# Editing a minibinder against a Bacillota phosphoesterase

Target phosphoesterase: MRVLVMSDSHGGLSEIRLAARAAGEIDCALHLGDFAGDARALASLLKAPVHAVRGNCDASPGYETEKVVTLAGARIFMTHGHLYGVKSGVWALAERAEALGCAAALYGHTHVSSVAAQGPMLLVNPGSPSRPVLGRKRSVAVLEIENGDVRPRIITF

Starting minibinder, 81 residues: QRSPAERRFYRNLRAFLERVERDPENREMARRWLRYLDAGGAPDVRDDVEFVRRPLTRRFRDDPENLREVLRIIRDFERAQ

Modelled complex:
């Protein structure tokens, strides 16, 4: 199962389109907010289900601040990360995701892509497809998930 | 390379995880940990000790027998430092 992870797209429709092309075939997508509403454009482009959570810049009351999704046997924690202080570290995020029985925690907010681990907890930040931090490339992540095993890859474009 | 104390920590942790895997309530968590250990764990063992200390003690806070075992695994490692 191939899962696209996107965050901090900030209404950049051209960049969302480029990211979807760069990701290749996708079965499902996860949008981590800023802006959660960009998930609608992403769903249309991929012709695939999209789950979304609200970021710190989102005004829409129709999205949760965090979510657990189960994909191909893996429980995956989705949050934008601003409520977990991810600019200062990912420990609180990892603890929350472990308490919820998740194999992976997905976060954004920093606009800097990262793949890391704390214990068995996989921690993935896709970066931003439209507004990377100066000197960094545009990015998304792809998760390959089989039998509860999650294998992340950062895609730059 | 890992020290004798570090190897003992992972051996004890693996034995604990294999035992609790038999309980359906713990099976998925234990299997994730065991796959992680099979891949070699963290470069710095102390990062794994901290992730055992907080999330696993929280998980077993209402299970005194398993909580004592988790705490003993941590204590035995720390005393060997």
């Amino acid at each position: 199962m191939r899962v696209l992870v996107m965050s901090d797209s900030h209404g950049g429709l051209s960049e969302i389109r480029l990211a979807a092309r760069a990701a290749g075939e996708i079965d499902c997508a996860l949008h981590l907010g800023d802006f959660a509403g960009d998930a609608r454009a992403l769903a249309s482009l991929l012709k695939a289900p999209v789950h979304a959570v609200r970021g710190n810049c989102d005004a829409s009351p129709g999205y949760e601040t965090e979510k657990v999704v189960t994909l191909a046997g893996a429980r995956i924690f989705m949050t934008h990360g601003h409520l977990y202080g991810v600019k200062s570290g990912v420990w609180a995020l990892a603890e929350r995701a472990e308490a919820l029985g998740c194999a992976a925690a997905l976060y954004g907010h920093t606009h800097v892509s990262s793949v890391a681990a704390q214990g068995p907890m996989l921690l993935v930040n896709p970066g931003s497809p439209s507004r990377p931090v100066l000197g960094r490339k545009r990015s998304v992540a792809v998760l390959e998930i089989e039998n509860g095993d999650v294998r992340p890859r950062i895609i730059t474009f | 390379q890992r020290s004798p104390a570090e190897r003992r920590f992972y051996r004890n942790l693996r034995a604990f995880l294999e035992r609790v895997e038999r309980d359906p309530e713990n099976r998925e968590m234990a299997r994730r940990w065991l796959r992680y250990l099979d891949a070699g764990g963290a470069p710095d063992v102390r990062d794994d000790v901290e992730f055992v200390r907080r999330p696993l003690t929280r998980r077993f806070r209402d299970d005194p027998e398993n909580l004592r075992e988790v705490l003993r695994i941590i204590r035995d490692f720390e005393r060997a430092q």

The site on the target includes a helix bearing W91, A94, E95 and E98, an adjoining loop from G101 to A103, and a strand and turn from Q118 to M121. It offers nonpolar surface, acidic side chains and exposed backbone.

From helix 2 of the starting binder, R32 forms a salt bridge with target E98, while W33 and Y36 lie against the turn. From helix 3, F51 sits between the target's helix and turn, flanked by E50, R54 and P55.

All structures and outcomes here are computed predictions, untested by experiment. Each trial is compared with the reference, the best design up to that point, and edits always refer to the binder.

## Trial 1: R32L and F51I

Together, R32L and F51I are predicted to weaken binding. In the reference, binder R32 pairs with target E98, hydrogen-bonds to the G101 backbone and touches A103. Binder F51 spans target W91, A94, E98 and Q118 through M121. The variant cannot be placed reliably on the target. Losing either the charge or the aromatic ring could be responsible, and neither edit is kept.

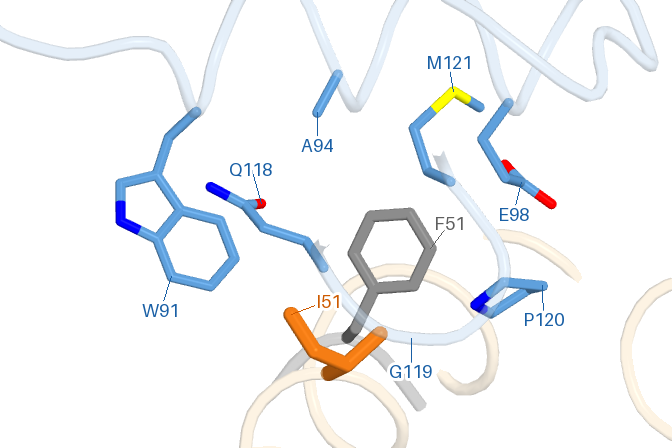
F51I beside target W91, A94, E98 and Q118 to M121, with the old side chain gray, the new one orange and target residues blue. The close-ups each come from a single predicted structure, whose polar contacts are dashed; the text goes by what most predictions agree on, which may be fewer bonds.

## Trial 2: R32Q

With R32Q alone, predicted affinity falls, so the reference stands. Glutamine can donate hydrogen bonds, but it is shorter than arginine and uncharged, so it cannot reproduce the salt bridge to target E98. That is a plausible cause, although the variant's placement is too uncertain to show its contacts.

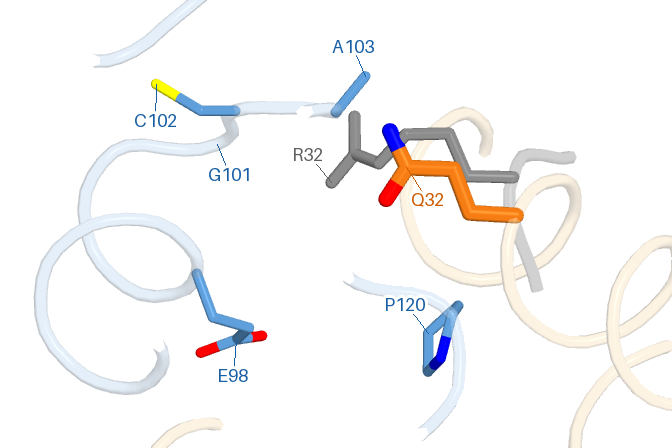
R32Q with target E98, G101, C102, A103 and P120.

## Trial 3: F51W and T57G

The pair F51W and T57G ranks higher and becomes the reference. Binder W51 meets the same target residues as phenylalanine did, from W91 across to M121. Position 57 has no lasting contact before or after. The larger ring probably covers this partly nonpolar patch more fully, though the edits are not tested separately. The gain comes even though binder R54 no longer packs against target E95, nor binder P55 against E98.

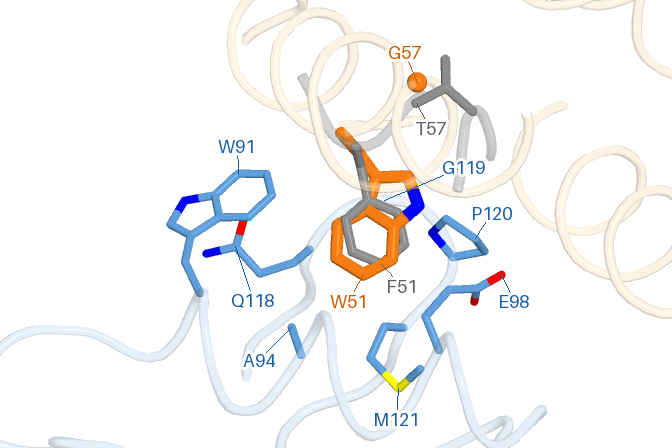
F51W and T57G, with target W91, A94, E98 and Q118 to M121.

## Trial 4: E25R, D47S, R54A and G57T

Predicted affinity rises with E25R, D47S, R54A and G57T, and all are carried forward, returning position 57 to threonine. Binder S47 hydrogen-bonds to target Q118, where aspartate had no stable partner. R54A gives up a salt bridge with target E95 and packing against W91, leaving alanine only grazing them. Positions 25 and 57 remain out of steady contact, while binder W51 gains target E95 and loses P120 and M121.

The new hydrogen bond may help, as may removing glycine from a helix, but no single edit can be credited.

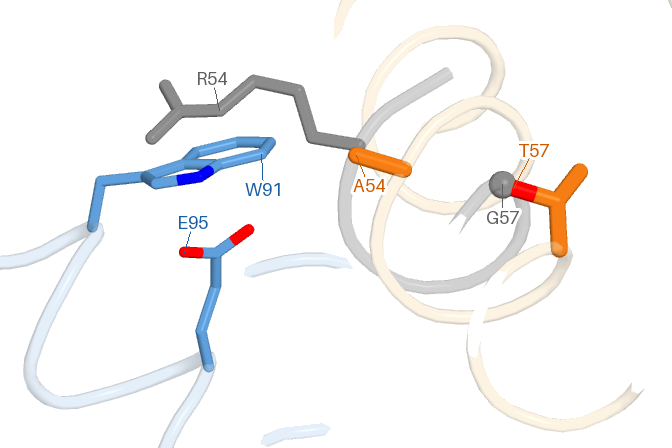
R54A and G57T, with target W91 and E95.

## Trial 5: E28L, R32E, Y36N and R58Q

Combining E28L, R32E, Y36N and R58Q is expected to reduce affinity sharply, and the set is dropped. In the reference, binder E28 brushes target G73, R32 rests against A103, Y36 covers G119 and P120, and R58 forms a salt bridge with E95. No dependable binding arrangement emerges for the variant. Removing two positive charges and adding a negative one probably suits this acidic site poorly, and losing the tyrosine ring may add to the cost.

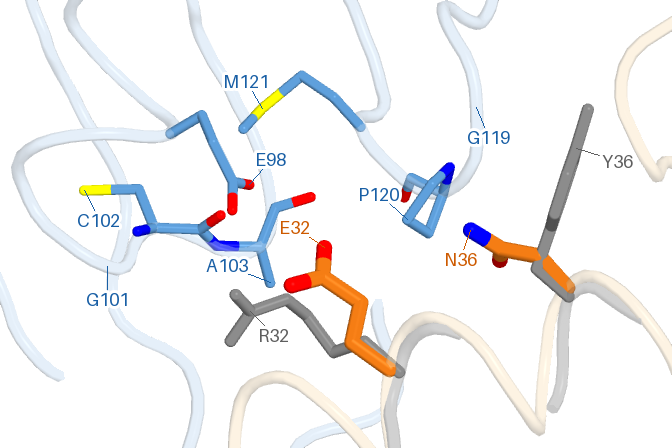
Y36N and R32E, with the variant laid onto the earlier design's pose, near target E98, G101 to A103 and G119 to M121.

## Trial 6: R58K

R58K leaves predicted affinity essentially unchanged, and the reference keeps arginine. The binder's salt bridge to target E95 disappears, and lysine finds no steady partner. This suggests that the exact pairing is dispensable, perhaps because a flexible positive side chain still attracts the acidic helix from a short distance.

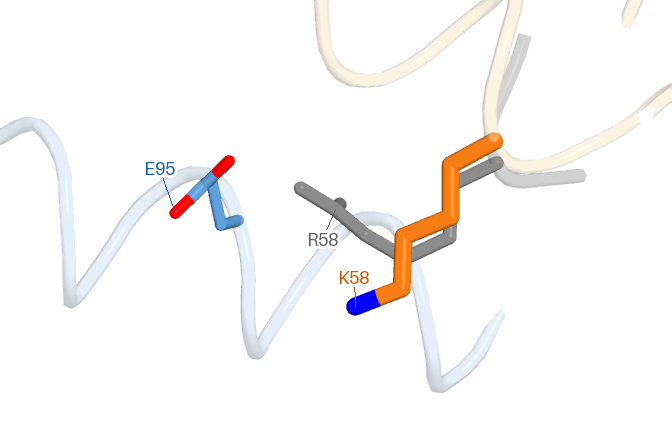
R58K beside target E95.

## Trial 7: R58F

R58F ranks far lower and is set aside. Phenylalanine cannot replace the binder's salt bridge to target E95, and the model finds no convincing placement for the variant. Since lysine also loses that bridge at no evident cost, the likelier problem is the missing charge, or a hydrophobic ring next to a carboxylate.

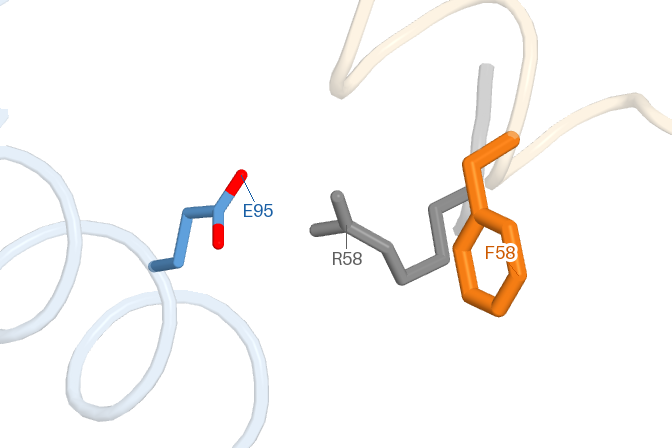
R58F beside target E95.

## Trial 8: P55T

P55T is predicted to strengthen binding greatly, making this variant the reference. Binder P55 lay against target W91; threonine instead meets E98, and the neighboring binder A54 settles against W91.

These modest shifts do not explain so large a gain on their own. Proline lacks the backbone NH needed for helical hydrogen bonding, so replacing it may let helix 3 sit more comfortably along the target.

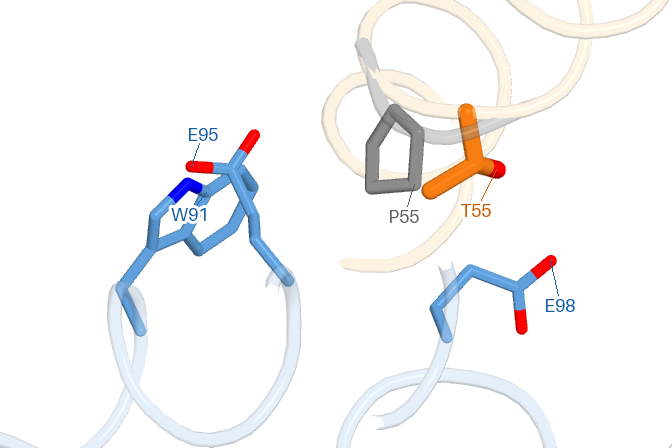
P55T with target W91, E95 and E98.

## Trial 9: R32M

Predicted affinity decreases with R32M, which is not retained. Methionine preserves the binder's contact with target A103 and adds P120, while binder R58 gains a salt bridge to E98. The contacts therefore do not account for the decline. As with glutamine earlier, the lost positive charge may matter, even though R32 has no steady salt bridge in this reference.

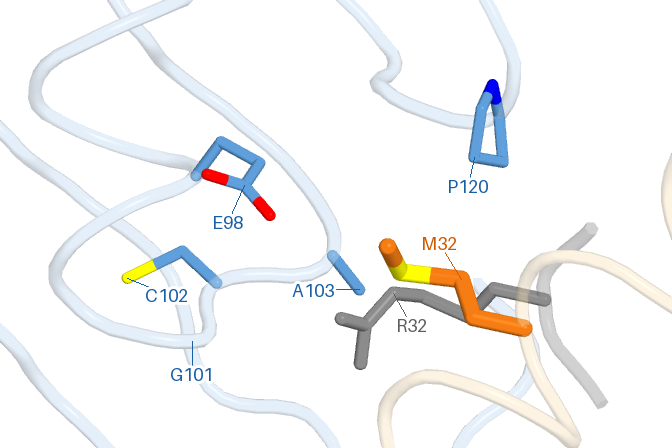
R32M with target E98, G101, C102, A103 and P120.

## Trial 10: E28T, R32Q, R35K and R58Y

The combination of E28T, R32Q, R35K and R58Y is predicted to weaken binding severely and is discarded. In the reference, binder E28 only skims target G101, and binder R35 skims G148 and D149. The firmer contacts are binder R32 against A103 and binder R58 with E95. The variant's position is unresolved, but R32Q and an aromatic ring at 58 have each ranked lower alone, making them the likeliest causes.

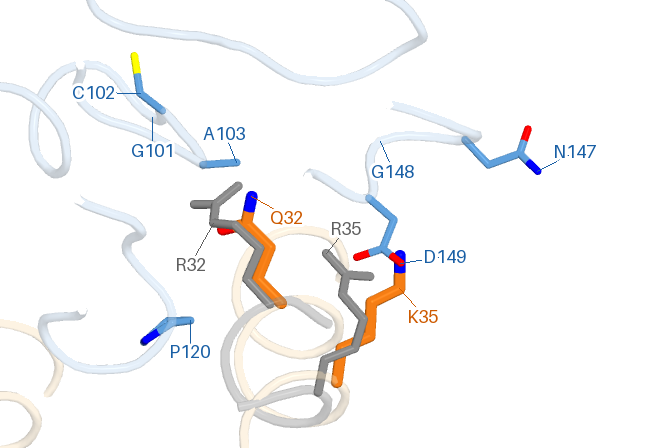
R32Q and R35K, with target G101 to A103, P120 and N147 to D149.

## Trial 11: R32N and E50L

R32N with E50L ranks lower, leaving the reference in place. Binder N32 stays against target A103 and hydrogen-bonds to the backbone of G101 and C102. Leucine at binder position 50 lies against target W91, which glutamate only grazed. Binder E28 also gains contact with target R75, and binder R35 with G148 and D149.

These additions bring no net benefit. They may be outweighed by the missing charge at 32 or by the loss of the hydrogen bond from binder S47 to target Q118.

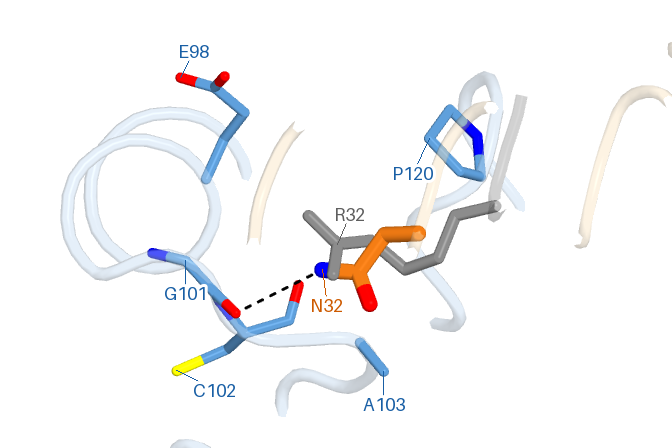
R32N with target E98, G101, C102, A103 and P120.

## Trial 12: W51S

With W51S, predicted affinity falls steeply, so tryptophan stays. In the reference, binder W51 contacts target W91, A94, E95, E98, Q118 and G119, and hydrogen-bonds to the Q118 backbone. Serine reaches only Q118 and the backbone of G119.

The whole binder shifts. Its R32 trades target A103 for a salt bridge with E98, and its W33 gains G119, but S47 loses Q118 and A54 loses W91. The large ring appears to hold the surrounding interface in position.

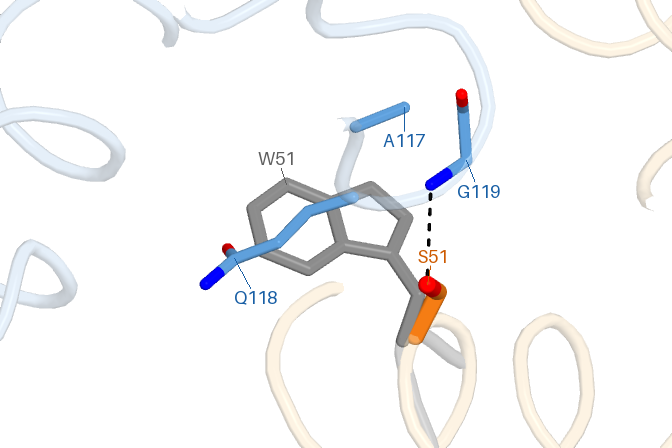
W51S, with the old binder laid onto the new pose, beside target A117, Q118 and G119.

## Trial 13: E50I

E50I is expected to reduce affinity and is not adopted. Isoleucine lies against target W91 more fully than the binder's glutamate did, so the contacts offer no explanation. One possibility is that a side chain branched close to the backbone fits awkwardly at this point in the helix.

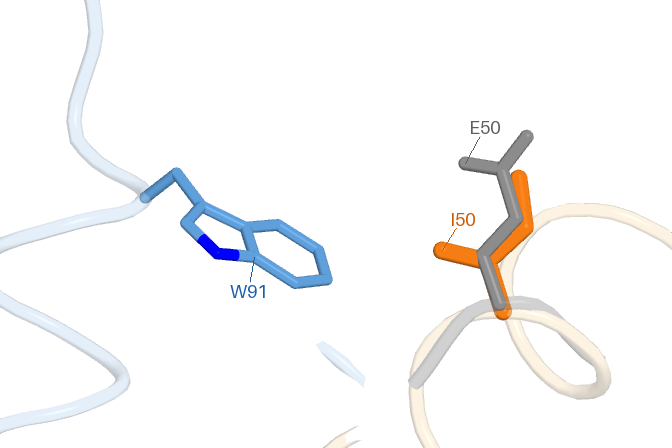
E50I beside target W91.

## Trial 14: R32Y, S47T, A54V and R58Y

Predicted affinity decreases markedly with R32Y, S47T, A54V and R58Y, and none is kept. In the reference, these binder positions meet target A103, Q118, W91 and E95, respectively. The variant has no trustworthy docked structure. Both arginines again lose their charge, and the added bulk at 47 and 54 could crowd the interface, but these effects cannot be separated.

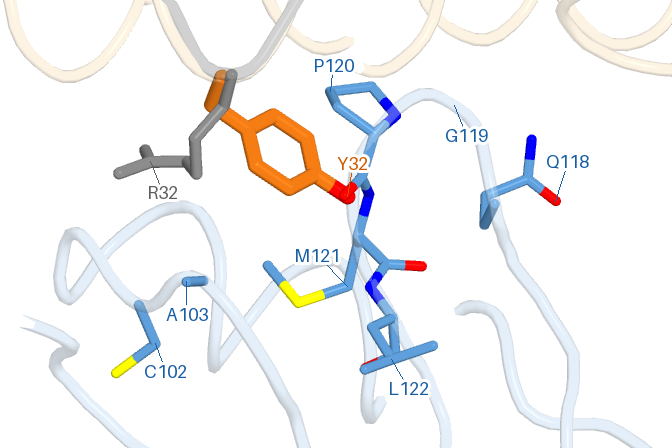
R32Y, with the variant laid onto the earlier design's pose, near target C102, A103 and Q118 to L122.

## Trial 15: E28H and D48E

E28H and D48E together rank lower, so the reference holds. Binder position 28 loses its faint contact with target G101, while position 48 still only brushes G119. The clearer changes lie elsewhere: binder R32 leaves target A103, S47 loses its hydrogen bond to Q118, and W51 leaves G119, which W33 now touches. Edits at the rim can apparently disturb the center, though either could be the cause here.

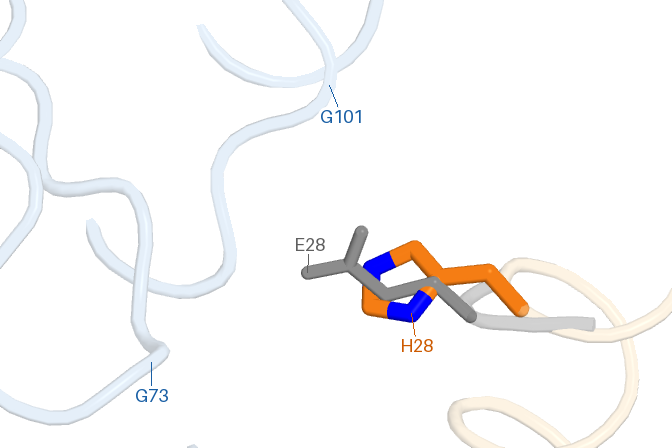
E28H with target G73 and G101.

## Trial 16: R32L and R58N

R32L paired with R58N is expected to reduce affinity substantially, and both are rejected. Binder L32 still touches target A103, but N58 has no lasting contact in place of the salt bridge to E95. Binder S47 also loses its hydrogen bond to Q118. The result fits a preference for positive charge at 32 and 58, without showing how much each contributes.

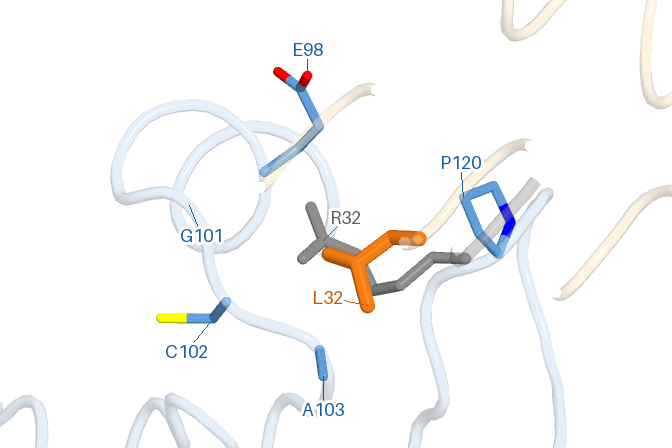
R32L with target E98, G101, C102, A103 and P120.

## Trial 17: E50M

E50M ranks about level with the reference, which keeps glutamate. Like leucine and isoleucine, methionine brings binder position 50 into closer contact with target W91. Its flexible, unbranched chain may be easier to accommodate than isoleucine, yet the extra packing gives no predicted advantage.

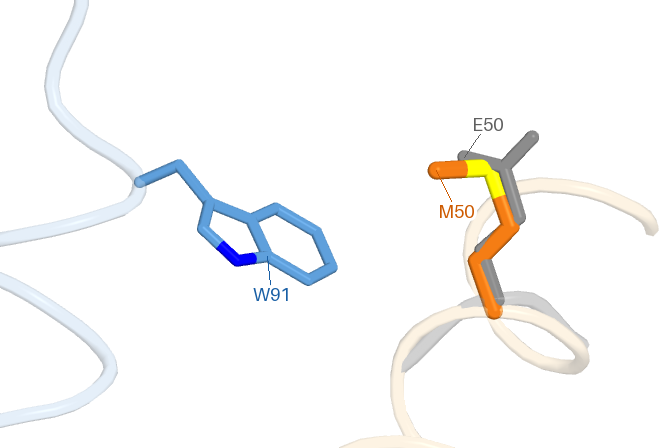
E50M beside target W91.

## Trial 18: Y36R

Y36R is predicted to weaken binding, so tyrosine remains. Arginine keeps the binder's contacts with target G119 and P120 and adds a hydrogen bond to the G119 backbone. Binder R32 also gains P120, and W33 gains G119. These additions do not explain the lower rank. A flat, rigid ring may simply cover the glycine and proline turn better than a flexible, charged chain.

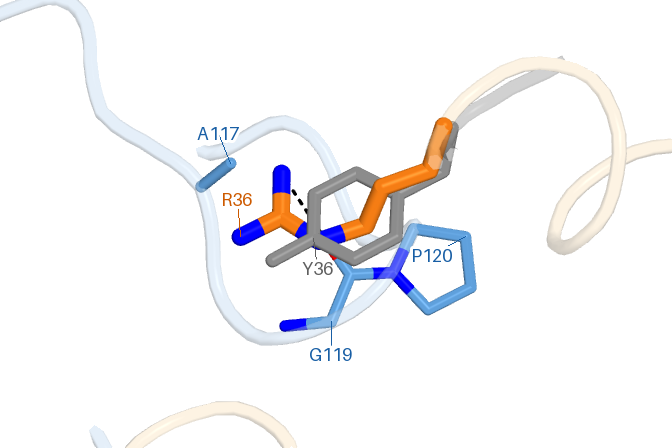
Y36R with target A117, G119 and P120.

## The resulting design

The best design comes from trial 8. It differs from the start by E25R, D47S, F51W, R54A and P55T, ranks far higher, and has a confidently predicted interface.

Final sequence: QRSPAERRFYRNLRAFLERVERDPRNREMARRWLRYLDAGGAPDVRSDVEWVRATLTRRFRDDPENLREVLRIIRDFERAQ

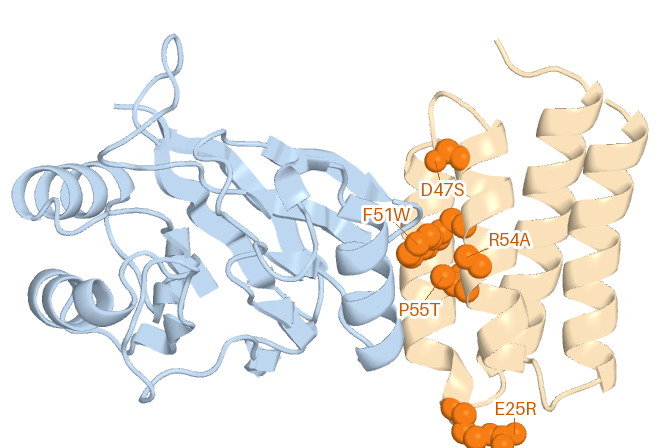
The whole final complex, with the target pale blue, the binder pale orange and side chains that differ from the start as orange spheres.

## What this target wants from a binder

The predictions favor a large aromatic anchor at binder position 51, with tryptophan reaching from target W91 and A94 to Q118 and G119. Around it, the best design uses small side chains: S47 hydrogen-bonds to target Q118, and A54 lies against W91, although neither is tested alone. At binder position 55, threonine against target E98 is strongly preferred to proline.

On helix 2, the binder's aromatic W33 and Y36 cover the target's turn at G119 and P120. Tyrosine outranks arginine at 36, while W33 is never varied. Positive charge is favored at two other binder positions: arginine at 32, beside target A103, and arginine or lysine at 58, near target E95.

The predictions argue against shrinking the anchor, putting proline at 55, or removing the positive charge at 32 or 58. They show no benefit from a hydrophobic side chain at 50. Extra contacts alone are a poor guide on this surface, since several variants gain them and still rank lower.